The target is UPF0102 protein OO016_04365, from Flavobacteriaceae.

Target sequence: MGDSYLLGKRGEDAAAKFLQEIGYEIIGRNYRYMKAEIDLIARKGDTLAIVEVKTRTGTPLEKVLDAIHRRKIERLLQAADHFIVSNQLQVNARFDIIWITRDRKGFKLDHIENAFYHF

Starting nanobody, numbered sequentially along the chain: QLQLVESGGGLVQPGGSLRLSCEASGFTIINSLMYWYRQAPGKQRELVAFIFSERFIFYADSVKGRFTISRDNAKNTVYLQMNSLRPEDTAIYYCAKPDDDGPLDKDYWGKGTPVTVSS

Predicted complex (target, then binder):
């Protein structure tokens, strides 16, 4: 059904808006390097947030965090490192998860900062 | 054949220091995410720290500020400098590397190096 695809796209837009509202500048979206794609790259002062947006429902958060830690993290780190080096940024990088659930009035959003500690 | 060989463990008094080494062969650590895990008797393995690059270094809360992960690319070796050691740091320390995205789900592990902190 098209709703899951549209929910993913709308979820990413909602996450970007949320980050902007709390003071981040979105400086990259769907950044691709080799086999990885970073959903959002956002900057606030010296902090660079590498953001994974999750909009799927029914998936336990524990399994999502486990998959990120074990199979995806190296590729995400390769892409993030490439972005920082190629743009000559001097930042403190952090990996975040934005967990989004659709409800009747829009998106419910949970922002998990520094999600690496959950592997 | 990938191999990870840990060394540098031993017996140390509380407040002491140890430097663990993990020598890698069969791949270069420059392009790899490298982990230190530990396993205390009767407990599951837990993440201690990881390094991908000087921009991407992470520590578990229990060791942050006391342990330092680093690497020597010329020696293809990862280090864990452990300062201000406590009895709860007693464990077998393992070096690990995540599997690439092939059909295998297993990380590569060393044999471990025991660390005992006691008076």
């Amino acid at each position: 059904m098209g709703d899951s695809y549209l929910l993913g796209k709308r979820g990413e837009d909602a996450a970007a808006k949320f980050l902007q509202e709390i003071g981040y500048e979105i400086i990259g979206r769907n950044y691709r390097y080799m086999k990885a794609e970073i959903d959002l790259i956002a900057r606030k002062g010296d902090t660079l947030a590498i953001v994974e947006v999750k909009t799927r429902t029914g998936t336990p958060l524990e399994k999502v965090l486990d998959a990120i830690h074990r199979r995806k993290i190296e590729r995400l780190l390769q892409a993030a490192d490439h972005f920082i080096v190629s743009n000559q940024l001097q930042v403190n990088a952090r990996f975040d998860i934005i967990w989004i659930t659709r409800d009747r009035k829009g998106f419910k959003l949970d922002h998990i900062e520094n999600a690496f500690y959950h592997f | 054949q990938l191999q990870l060989v840990e060394s540098g463990g031993g017996l140390v008094q509380p407040g002491g220091s140890l430097r663990l080494s993990c020598e890698a062969s069969g791949f270069t650590i420059i392009n790899s995410l490298m982990y230190w895990y530990r396993q205390a008797p009767g407990k599951q393995r837990e993440l201690v720290a990881f390094i991908f690059s000087e921009r991407f270094i992470f520590y578990a809360d229990s060791v942050k500020g006391r342990f330092t992960i680093s690497r020597d690319n010329a020696k293809n070796t990862v280090y864990l400098q452990m300062n201000s050691l406590r009895p709860e740091d007693t464990a077998i320390y393992y070096c690990a590397k995540p599997d690439d995205d092939g059909p295998l789900d297993k990380d590569y592990w060393g044999k471990g190096t025991p660390v005992t902190v006691s008076s």

Every structure and every effect on binding described here is a computed prediction, not a measurement.

## Variant 1: S32K

Q: Binder Ser32, in CDR1, only grazes target Glu74. What would you expect from S32K?

A: Expect stronger binding, probably. Lys32 also only grazes Glu74, but a positive charge near that acid may help. Elsewhere, binder Asn31 gains contact with target Gln78, while binder Phe58 leaves target Phe116. This variant becomes the parent, the design on which the next swaps are made and judged.

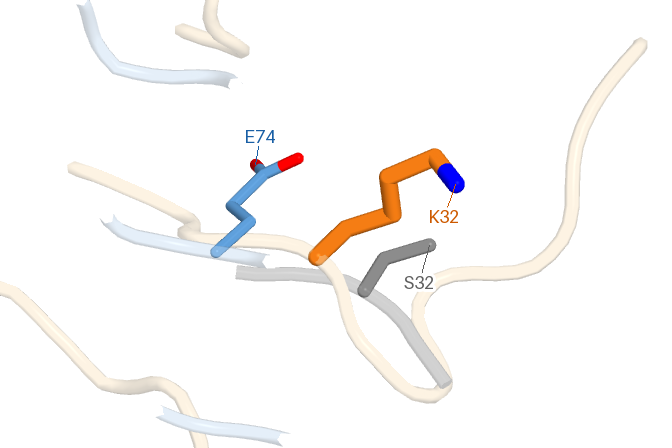
S32K beside target Glu74, with the old side chain in gray, the new one in orange and the target in blue. The close-ups each come from a single predicted structure, whose polar contacts are dashed; only those that persist from model to model count as bonds in the text.

## Variant 2: G102A

Q: Binder Gly102, in CDR3, brushes target Arg70. In which direction, if any, does G102A move binding?

A: No real change is predicted. Ala102 makes no lasting target contact, so its added methyl group seems to have nothing to do. Gly102 stays.

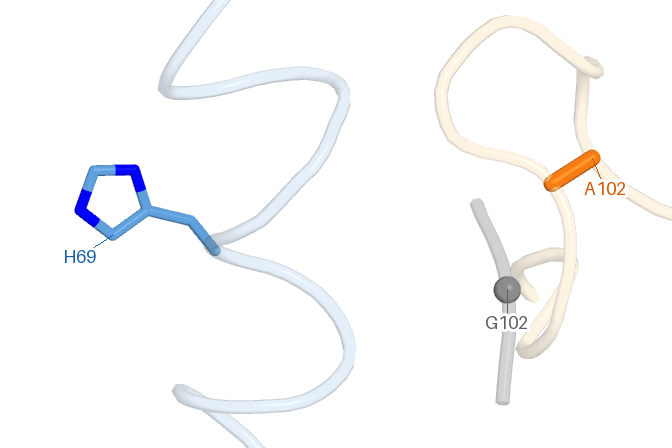
G102A, shown with target His69.

## Variant 3: F56I

Q: Binder Phe56, in CDR2, rests against target Leu77, Ala80, Asp81, Ile84 and Ala93. Does F56I damage the interface?

A: No, predicted binding benefits. Ile56 keeps all those neighbors except Ile84, and binder Arg55 now presses against target Asp81 and Val85. A compact, branched side chain may fit this largely hydrophobic patch more comfortably than a ring. F56I joins S32K in the parent.

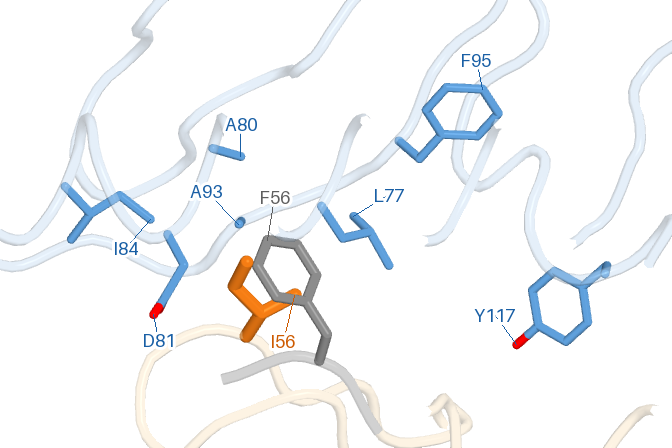
F56I among target Leu77, Ala80, Asp81, Ile84 and Ala93.

## Variant 4: K106A+D107K

Q: In the binder's CDR3, Lys106 has no regular partner and Asp107 forms a salt bridge with target Arg70. Does K106A+D107K gain or lose affinity relative to the parent?

A: Neither; computed affinity is about the same. Both new residues lack stable target contacts, and packing is lost between binder Arg55 and target Asp81, and between binder Pro98 and target Arg70. Binder Leu104 settles against target Ile73 and Phe116, which may compensate. Neither swap is kept.

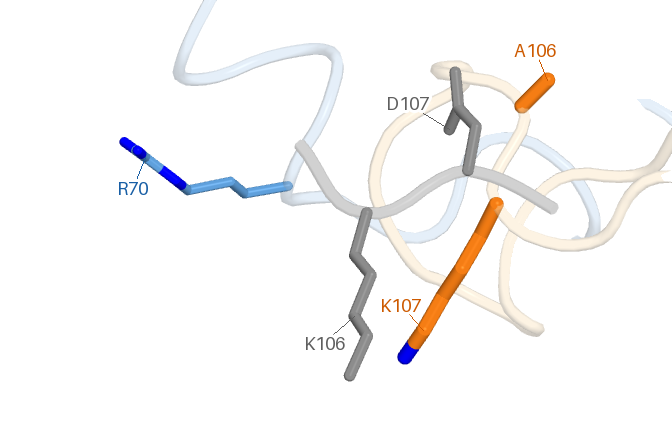
K106A+D107K, shown with target Arg70.

## Variant 5: D99Y+D101F

Q: Also in CDR3, binder Asp99 skims target Arg70, and binder Asp101 has a salt bridge to target Arg71. Does D99Y+D101F raise binding?

A: It doesn't; predicted binding is flat. Tyr99 still only skims Arg70, while Phe101 lies against Arg71. Aromatic rings can pair well with arginine, so one useful contact may have replaced another. The parent is unchanged.

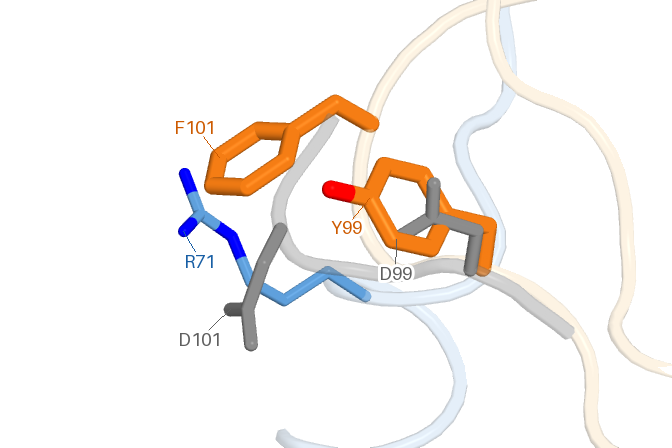
D99Y+D101F with target Arg71, the old binder laid onto the new pose.

## Variant 6: L33I+I57L

Q: Binder Leu33, in CDR1, touches target Glu74 and Leu77 and makes a backbone hydrogen bond to Glu74. Binder Ile57, in CDR2, just reaches target Ala93. Is L33I+I57L tolerated without loss of affinity?

A: Yes, with modelled affinity essentially unchanged. Both new residues reproduce the old contacts, as is plausible for an exchange of isomers that leaves the backbone groups available. The swaps are not carried forward.

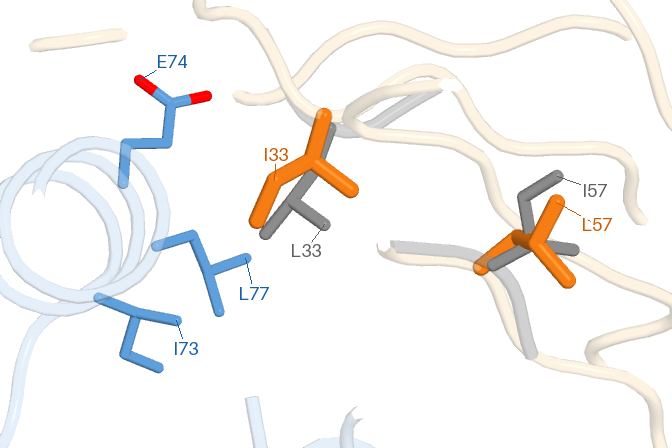
L33I+I57L with target Ile73, Glu74 and Leu77.

## Variant 7: F50V+I56K

Q: In the binder's CDR2, Phe50 leans on target Phe116, and Ile56 sits among target Leu77, Ala80, Asp81 and Ala93. What would you expect from F50V+I56K?

A: Expect much weaker binding. The binder can no longer be placed reliably, so there are no new contacts to interpret. Removing a ring and pushing a charge into a mostly nonpolar patch could each be costly, but this variant cannot separate the two. The parent stays.

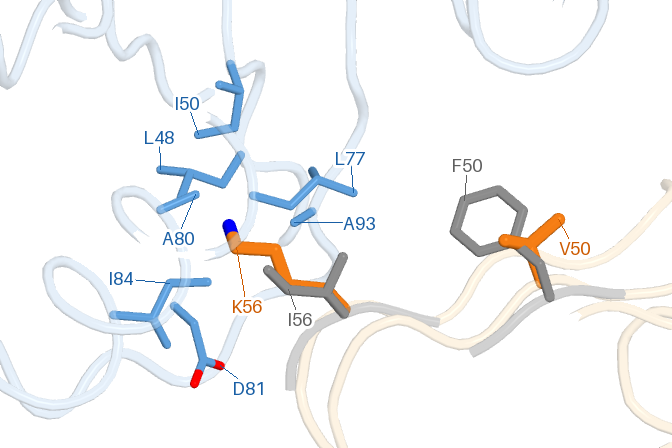
F50V+I56K laid onto the parent's pose, with target Leu77, Ala80, Asp81, Ile84 and Ala93.

## Variant 8: I57Y+D100Q

Q: Binder Ile57 lightly touches target Ala93. Binder Asp100, in CDR3, holds target Arg71 through packing, a salt bridge and a backbone hydrogen bond, but lies near the like charge of target Glu74. Which way does I57Y+D100Q move binding?

A: Neither way, by prediction. Tyr57 touches and hydrogen-bonds to target Asn92, while Gln100 only brushes target Arg70 and Arg71. The new bond and reduced repulsion may balance the lost grip on Arg71. Neither swap is adopted.

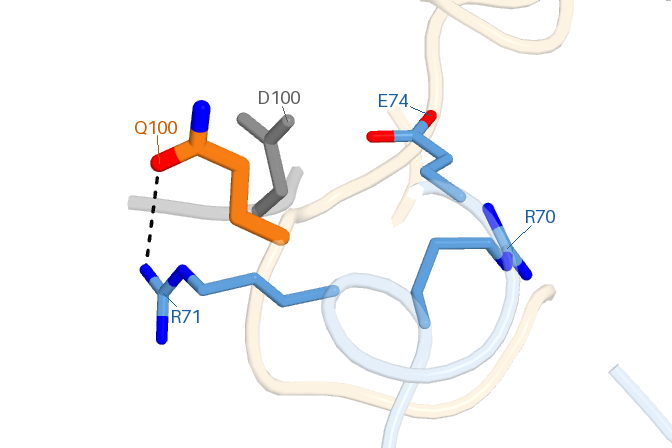
D100Q with target Arg70, Arg71 and Glu74.

## Variant 9: I56L

Q: Binder Ile56 contacts target Leu77, Ala80, Asp81 and Ala93. Does I56L, which moves the side chain's branch point, damage the interface?

A: Yes, predicted binding suffers. Leu56 keeps the other neighbors but loses Ala93. Binder Arg55 and Pro98 also lose their packing against target Asp81 and Arg70, respectively. Since the isomers are similarly hydrophobic, shape is the likely cause. Ile56 stays.

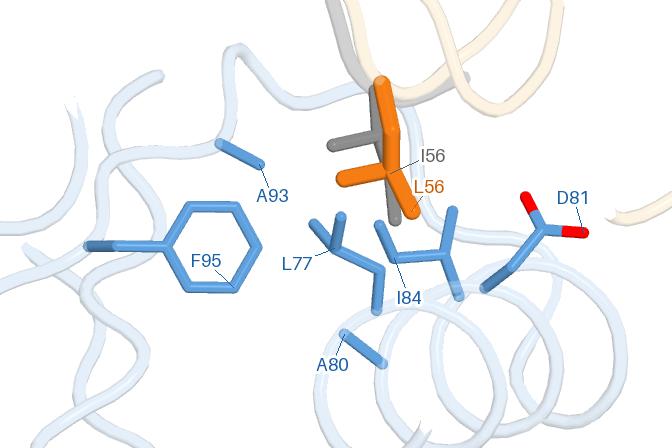
I56L among target Leu77, Ala80, Asp81, Ile84 and Ala93.

## Variant 10: R55D+D107A

Q: Binder Arg55, in CDR2, lies along target Asp81, Ile84 and Val85, forming a salt bridge with Asp81. Binder Asp107 pairs with target Arg70. Does R55D+D107A gain or lose affinity?

A: It loses affinity in the prediction. Asp55 still touches Ile84 but puts a negative charge beside Asp81. Ala107 meets target Phe119, as do binder Tyr35, Tyr37 and Pro98. Repulsion and the lost salt bridges probably outweigh that packing, though neither swap can be blamed alone. Both are dropped.

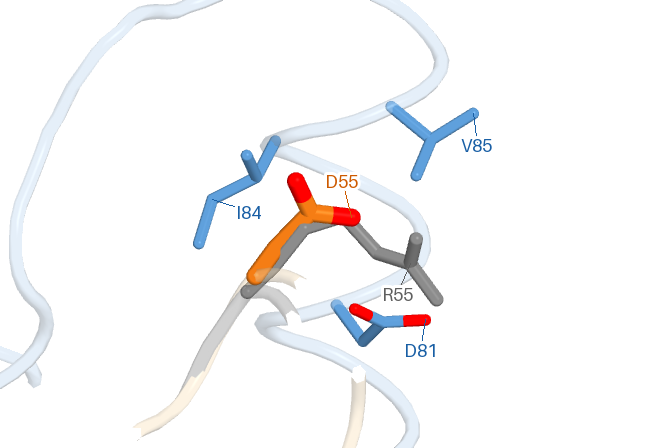
R55D with target Asp81, Ile84 and Val85.

## Variant 11: D99W

Q: Binder Asp99 makes only glancing contact with target Arg70. Does D99W raise binding?

A: It doesn't; computed binding is level. Despite its size, Trp99 finds no consistent partner on the target, which suggests that this position lies at the fringe of the interface. Asp99 remains.

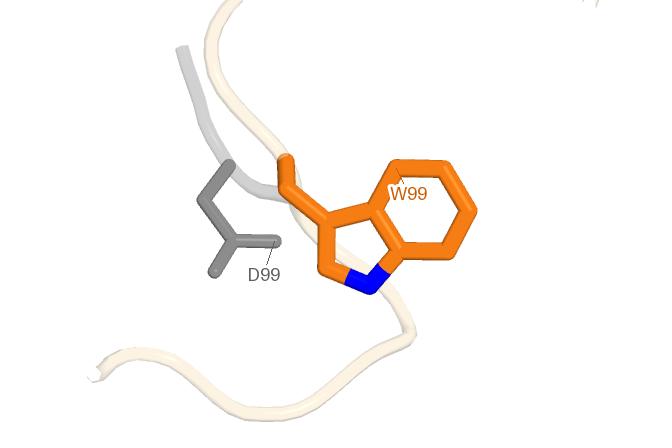
D99W, with no target residue close enough to draw.

## Variant 12: K32R

Q: Binder Lys32 sits just within reach of target Glu74. Is K32R tolerated without loss of affinity?

A: Yes, with predicted affinity about unchanged. Arg32 forms a salt bridge with Glu74, yet gains no clear advantage from it. Perhaps the nearby positive charge, which lysine already supplies, is what counts. The parent keeps Lys32.

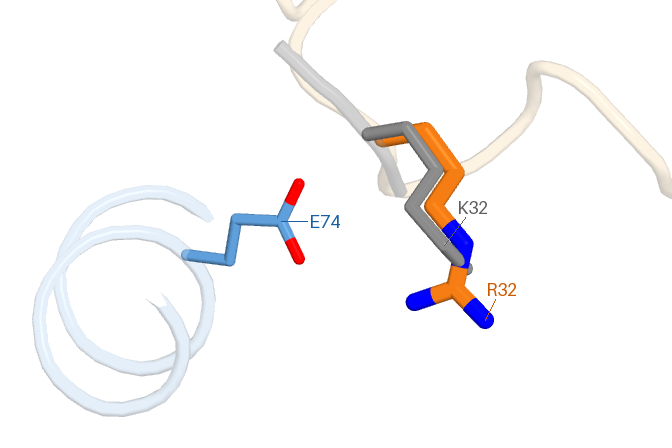
K32R beside target Glu74.

## Variant 13: R55Y

Q: Binder Arg55 combines its salt bridge to target Asp81 with packing against Asp81, Ile84 and Val85. What would you expect from R55Y?

A: Expect roughly unchanged binding. Tyr55 gives up Asp81 but still covers Ile84 and Val85, and its backbone hydrogen-bonds to the backbone of target Ala93. The salt bridge appears replaceable when the new residue preserves the nonpolar contacts and brings no repelling charge. Arg55 stays.

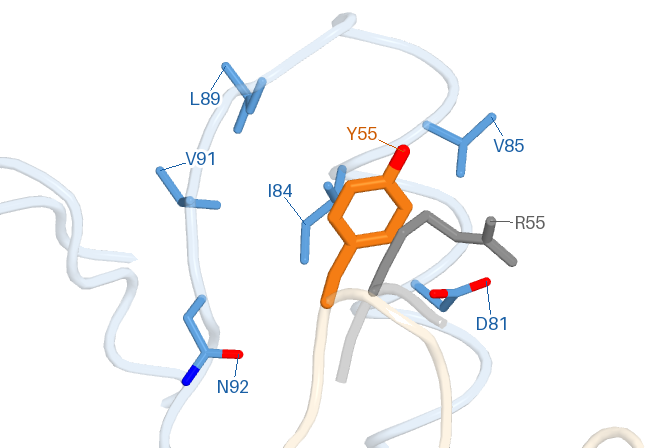
R55Y with target Asp81, Ile84, Val85, Leu89, Val91 and Asn92.

## Variant 14: F52K

Q: Binder Phe52, in CDR2, lies across Glu74, Leu77 and Gln78 on a target helix. In which direction, if any, does F52K move binding?

A: Sharply downward, in the prediction. Lys52 holds no stable contact, and the pose shifts. Binder Leu33 loses its backbone hydrogen bond to Glu74, and binder Arg55 and Pro98 lose some packing, although binder Phe50 reaches Leu77 and binder Phe58 reaches target Phe116. A flexible, charged chain apparently cannot replace the ring's broad surface, even near an acid. The swap is discarded.

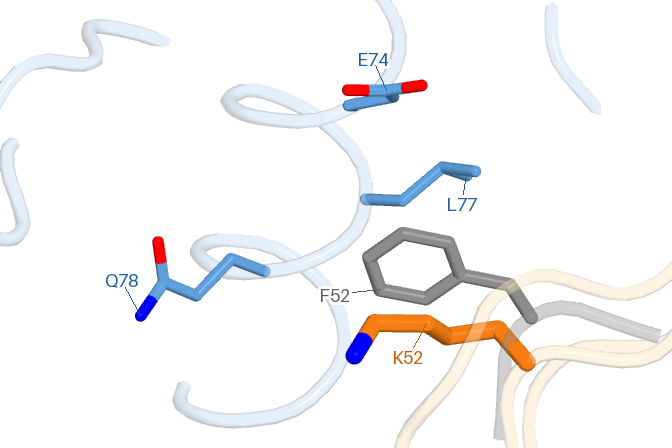
F52K with target Glu74, Leu77 and Gln78.

## Variant 15: F52V

Q: Valine is hydrophobic but smaller than binder Phe52, which spans target Glu74, Leu77 and Gln78. Does F52V damage the interface?

A: Yes, modelled binding suffers. Val52 only grazes target Leu77, Gln78 and Asp81, and the pose shifts again. Binder Tyr35 gains hydrogen bonds to target Arg70 and Glu74, but binder Leu33 loses its Glu74 bond and Leu77 contact, and binder Leu47 leaves target Tyr117. This position seems to need size as well as nonpolar character. Phe52 stays.

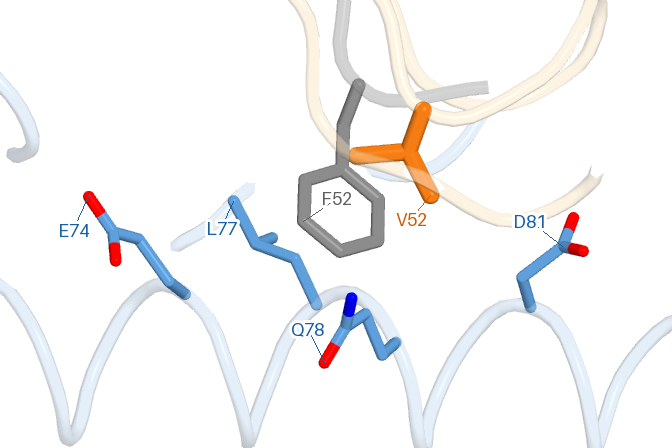
F52V with target Glu74, Leu77, Gln78 and Asp81.

## Variant 16: F58N

Q: Binder Phe58, another CDR2 ring, rests on target Asn114 and Tyr117. Does F58N gain or lose affinity?

A: Neither; predicted affinity is conserved. Asn58 hydrogen-bonds to Tyr117, which may make up for the lost packing in a spot where the target offers polar groups. The parent retains Phe58.

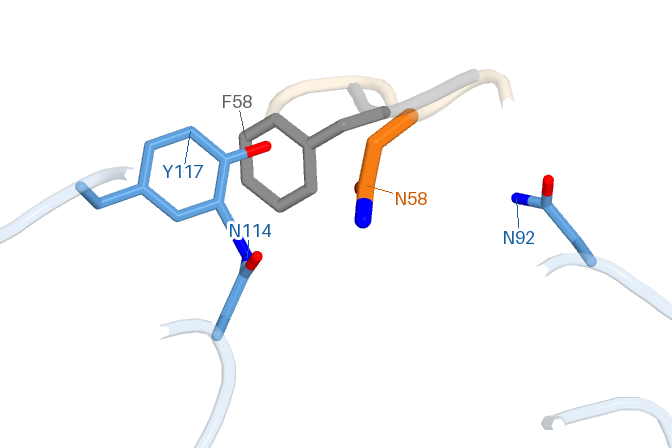
F58N with target Asn92, Asn114 and Tyr117.

## Variant 17: D99L

Q: Binder Asp99 carries a negative charge and faintly contacts target Arg70. Does the hydrophobic swap D99L raise binding?

A: It doesn't; modelled binding is flat. Leu99 touches Arg70 just as faintly. Together with the tyrosine and tryptophan variants, this suggests that the side chain here matters little. The parent is unchanged.

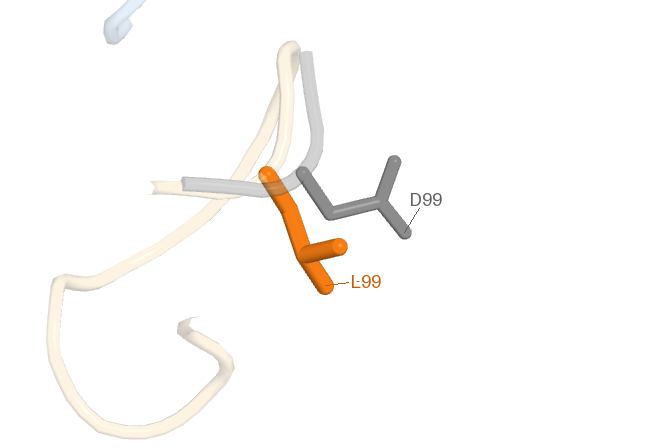
D99L, with no target residue near enough to show.

## Variant 18: L33Y+I56W

Q: Binder Leu33 touches target Glu74 and Leu77, with a backbone hydrogen bond to Glu74. Binder Ile56 meets target Leu77, Ala80, Asp81 and Ala93. Is L33Y+I56W tolerated without loss of affinity?

A: No, predicted affinity falls steeply. Tyr33 keeps the old contacts and adds target Ile73. Trp56 hydrogen-bonds to Asp81 and touches target Ile50, Leu77, Ala93, Arg94, Phe95 and Phe116. Meanwhile, binder Arg55 loses packing against target Asp81 and Val85, and binder Phe58 trades target Asn114 for Phe116. The contacts alone don't explain so large a drop, though either bulky ring might crowd the interface. Neither swap is kept.

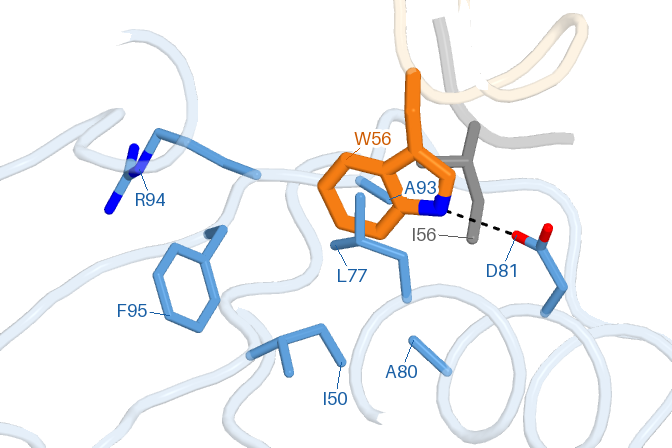
I56W among target Ile50, Leu77, Ala80, Asp81, Ala93, Arg94 and Phe95.

## Variant 19: D105R+D107K

Q: In the binder's CDR3, Asp105 has no settled target contact, while Asp107 forms a salt bridge with target Arg70. What would you expect from reversing both charges with D105R+D107K?

A: Expect stronger binding, probably. Arg105 forms a salt bridge with target Glu62, lies against target His118 and Phe119, and hydrogen-bonds to the His118 backbone. Lys107 hydrogen-bonds to the Phe119 backbone, and binder Asp100 and Asp101 now engage target Lys72. The loop seems to gain an anchor at the target's C-terminus. D107K made little difference alongside K106A, which hints at a role for Arg105, but no variant isolates it. Both swaps are carried forward.

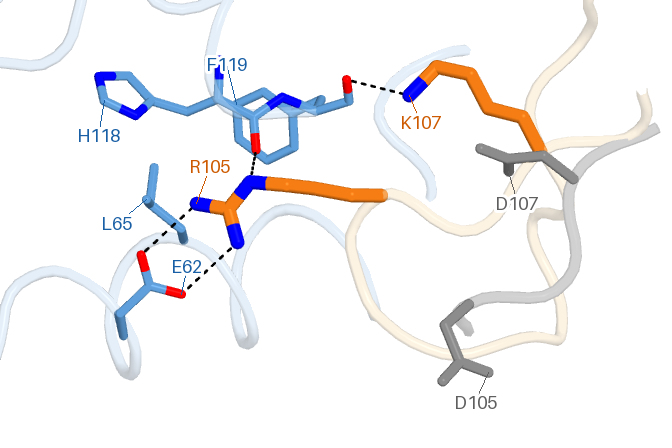
D105R+D107K with target Glu62, Leu65, His118 and Phe119, the old binder laid onto the new pose.

## The overall best design

The top-ranked design is S32K+F56I+D105R+D107K. It is predicted to bind far better than the starting nanobody, with a confidently modelled interface.

Final sequence: QLQLVESGGGLVQPGGSLRLSCEASGFTIINKLMYWYRQAPGKQRELVAFIFSERIIFYADSVKGRFTISRDNAKNTVYLQMNSLRPEDTAIYYCAKPDDDGPLRKKYWGKGTPVTVSS

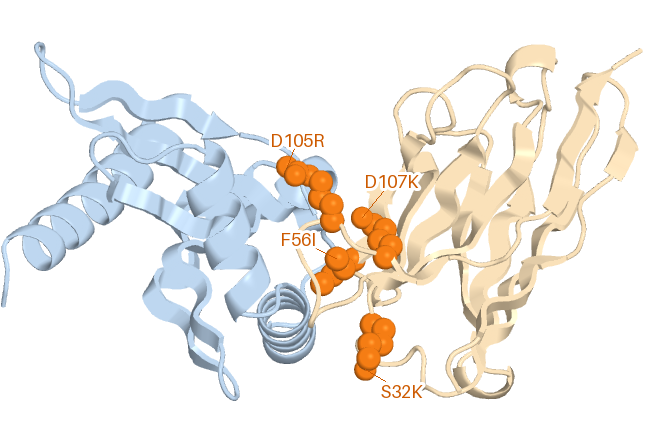
The final complex, with the target in pale blue, the binder in pale orange and the side chains that differ from the start as orange spheres.

## What this target wants from a binder

The predictions favor a closely fitted CDR2 against the target helix running through Glu74, Leu77 and Asp81. Binder position 52 does best with phenylalanine among the residues tried. Position 56 prefers isoleucine to phenylalanine or leucine, and position 55 accepts arginine or tyrosine, both able to cover target Ile84 and Val85. In CDR1, a positive residue is favored at 32, and either leucine or isoleucine at 33 preserves the backbone bond to target Glu74.

In CDR3, the predictions favor Arg105 and Lys107 together, reaching target Glu62, His118 and Phe119. Binder positions 57, 58 and 99 to 102 tolerate the swaps tried without a clear gain.

The changes to avoid are a small or charged side chain at binder position 52 and leucine at 56. An acid at 55, and lysine or tryptophan at 56, also look unfavorable, although each comes with a second swap that may share the cost. Around binder position 56 especially, the predictions favor a side chain of matching shape over one that simply touches more of the target.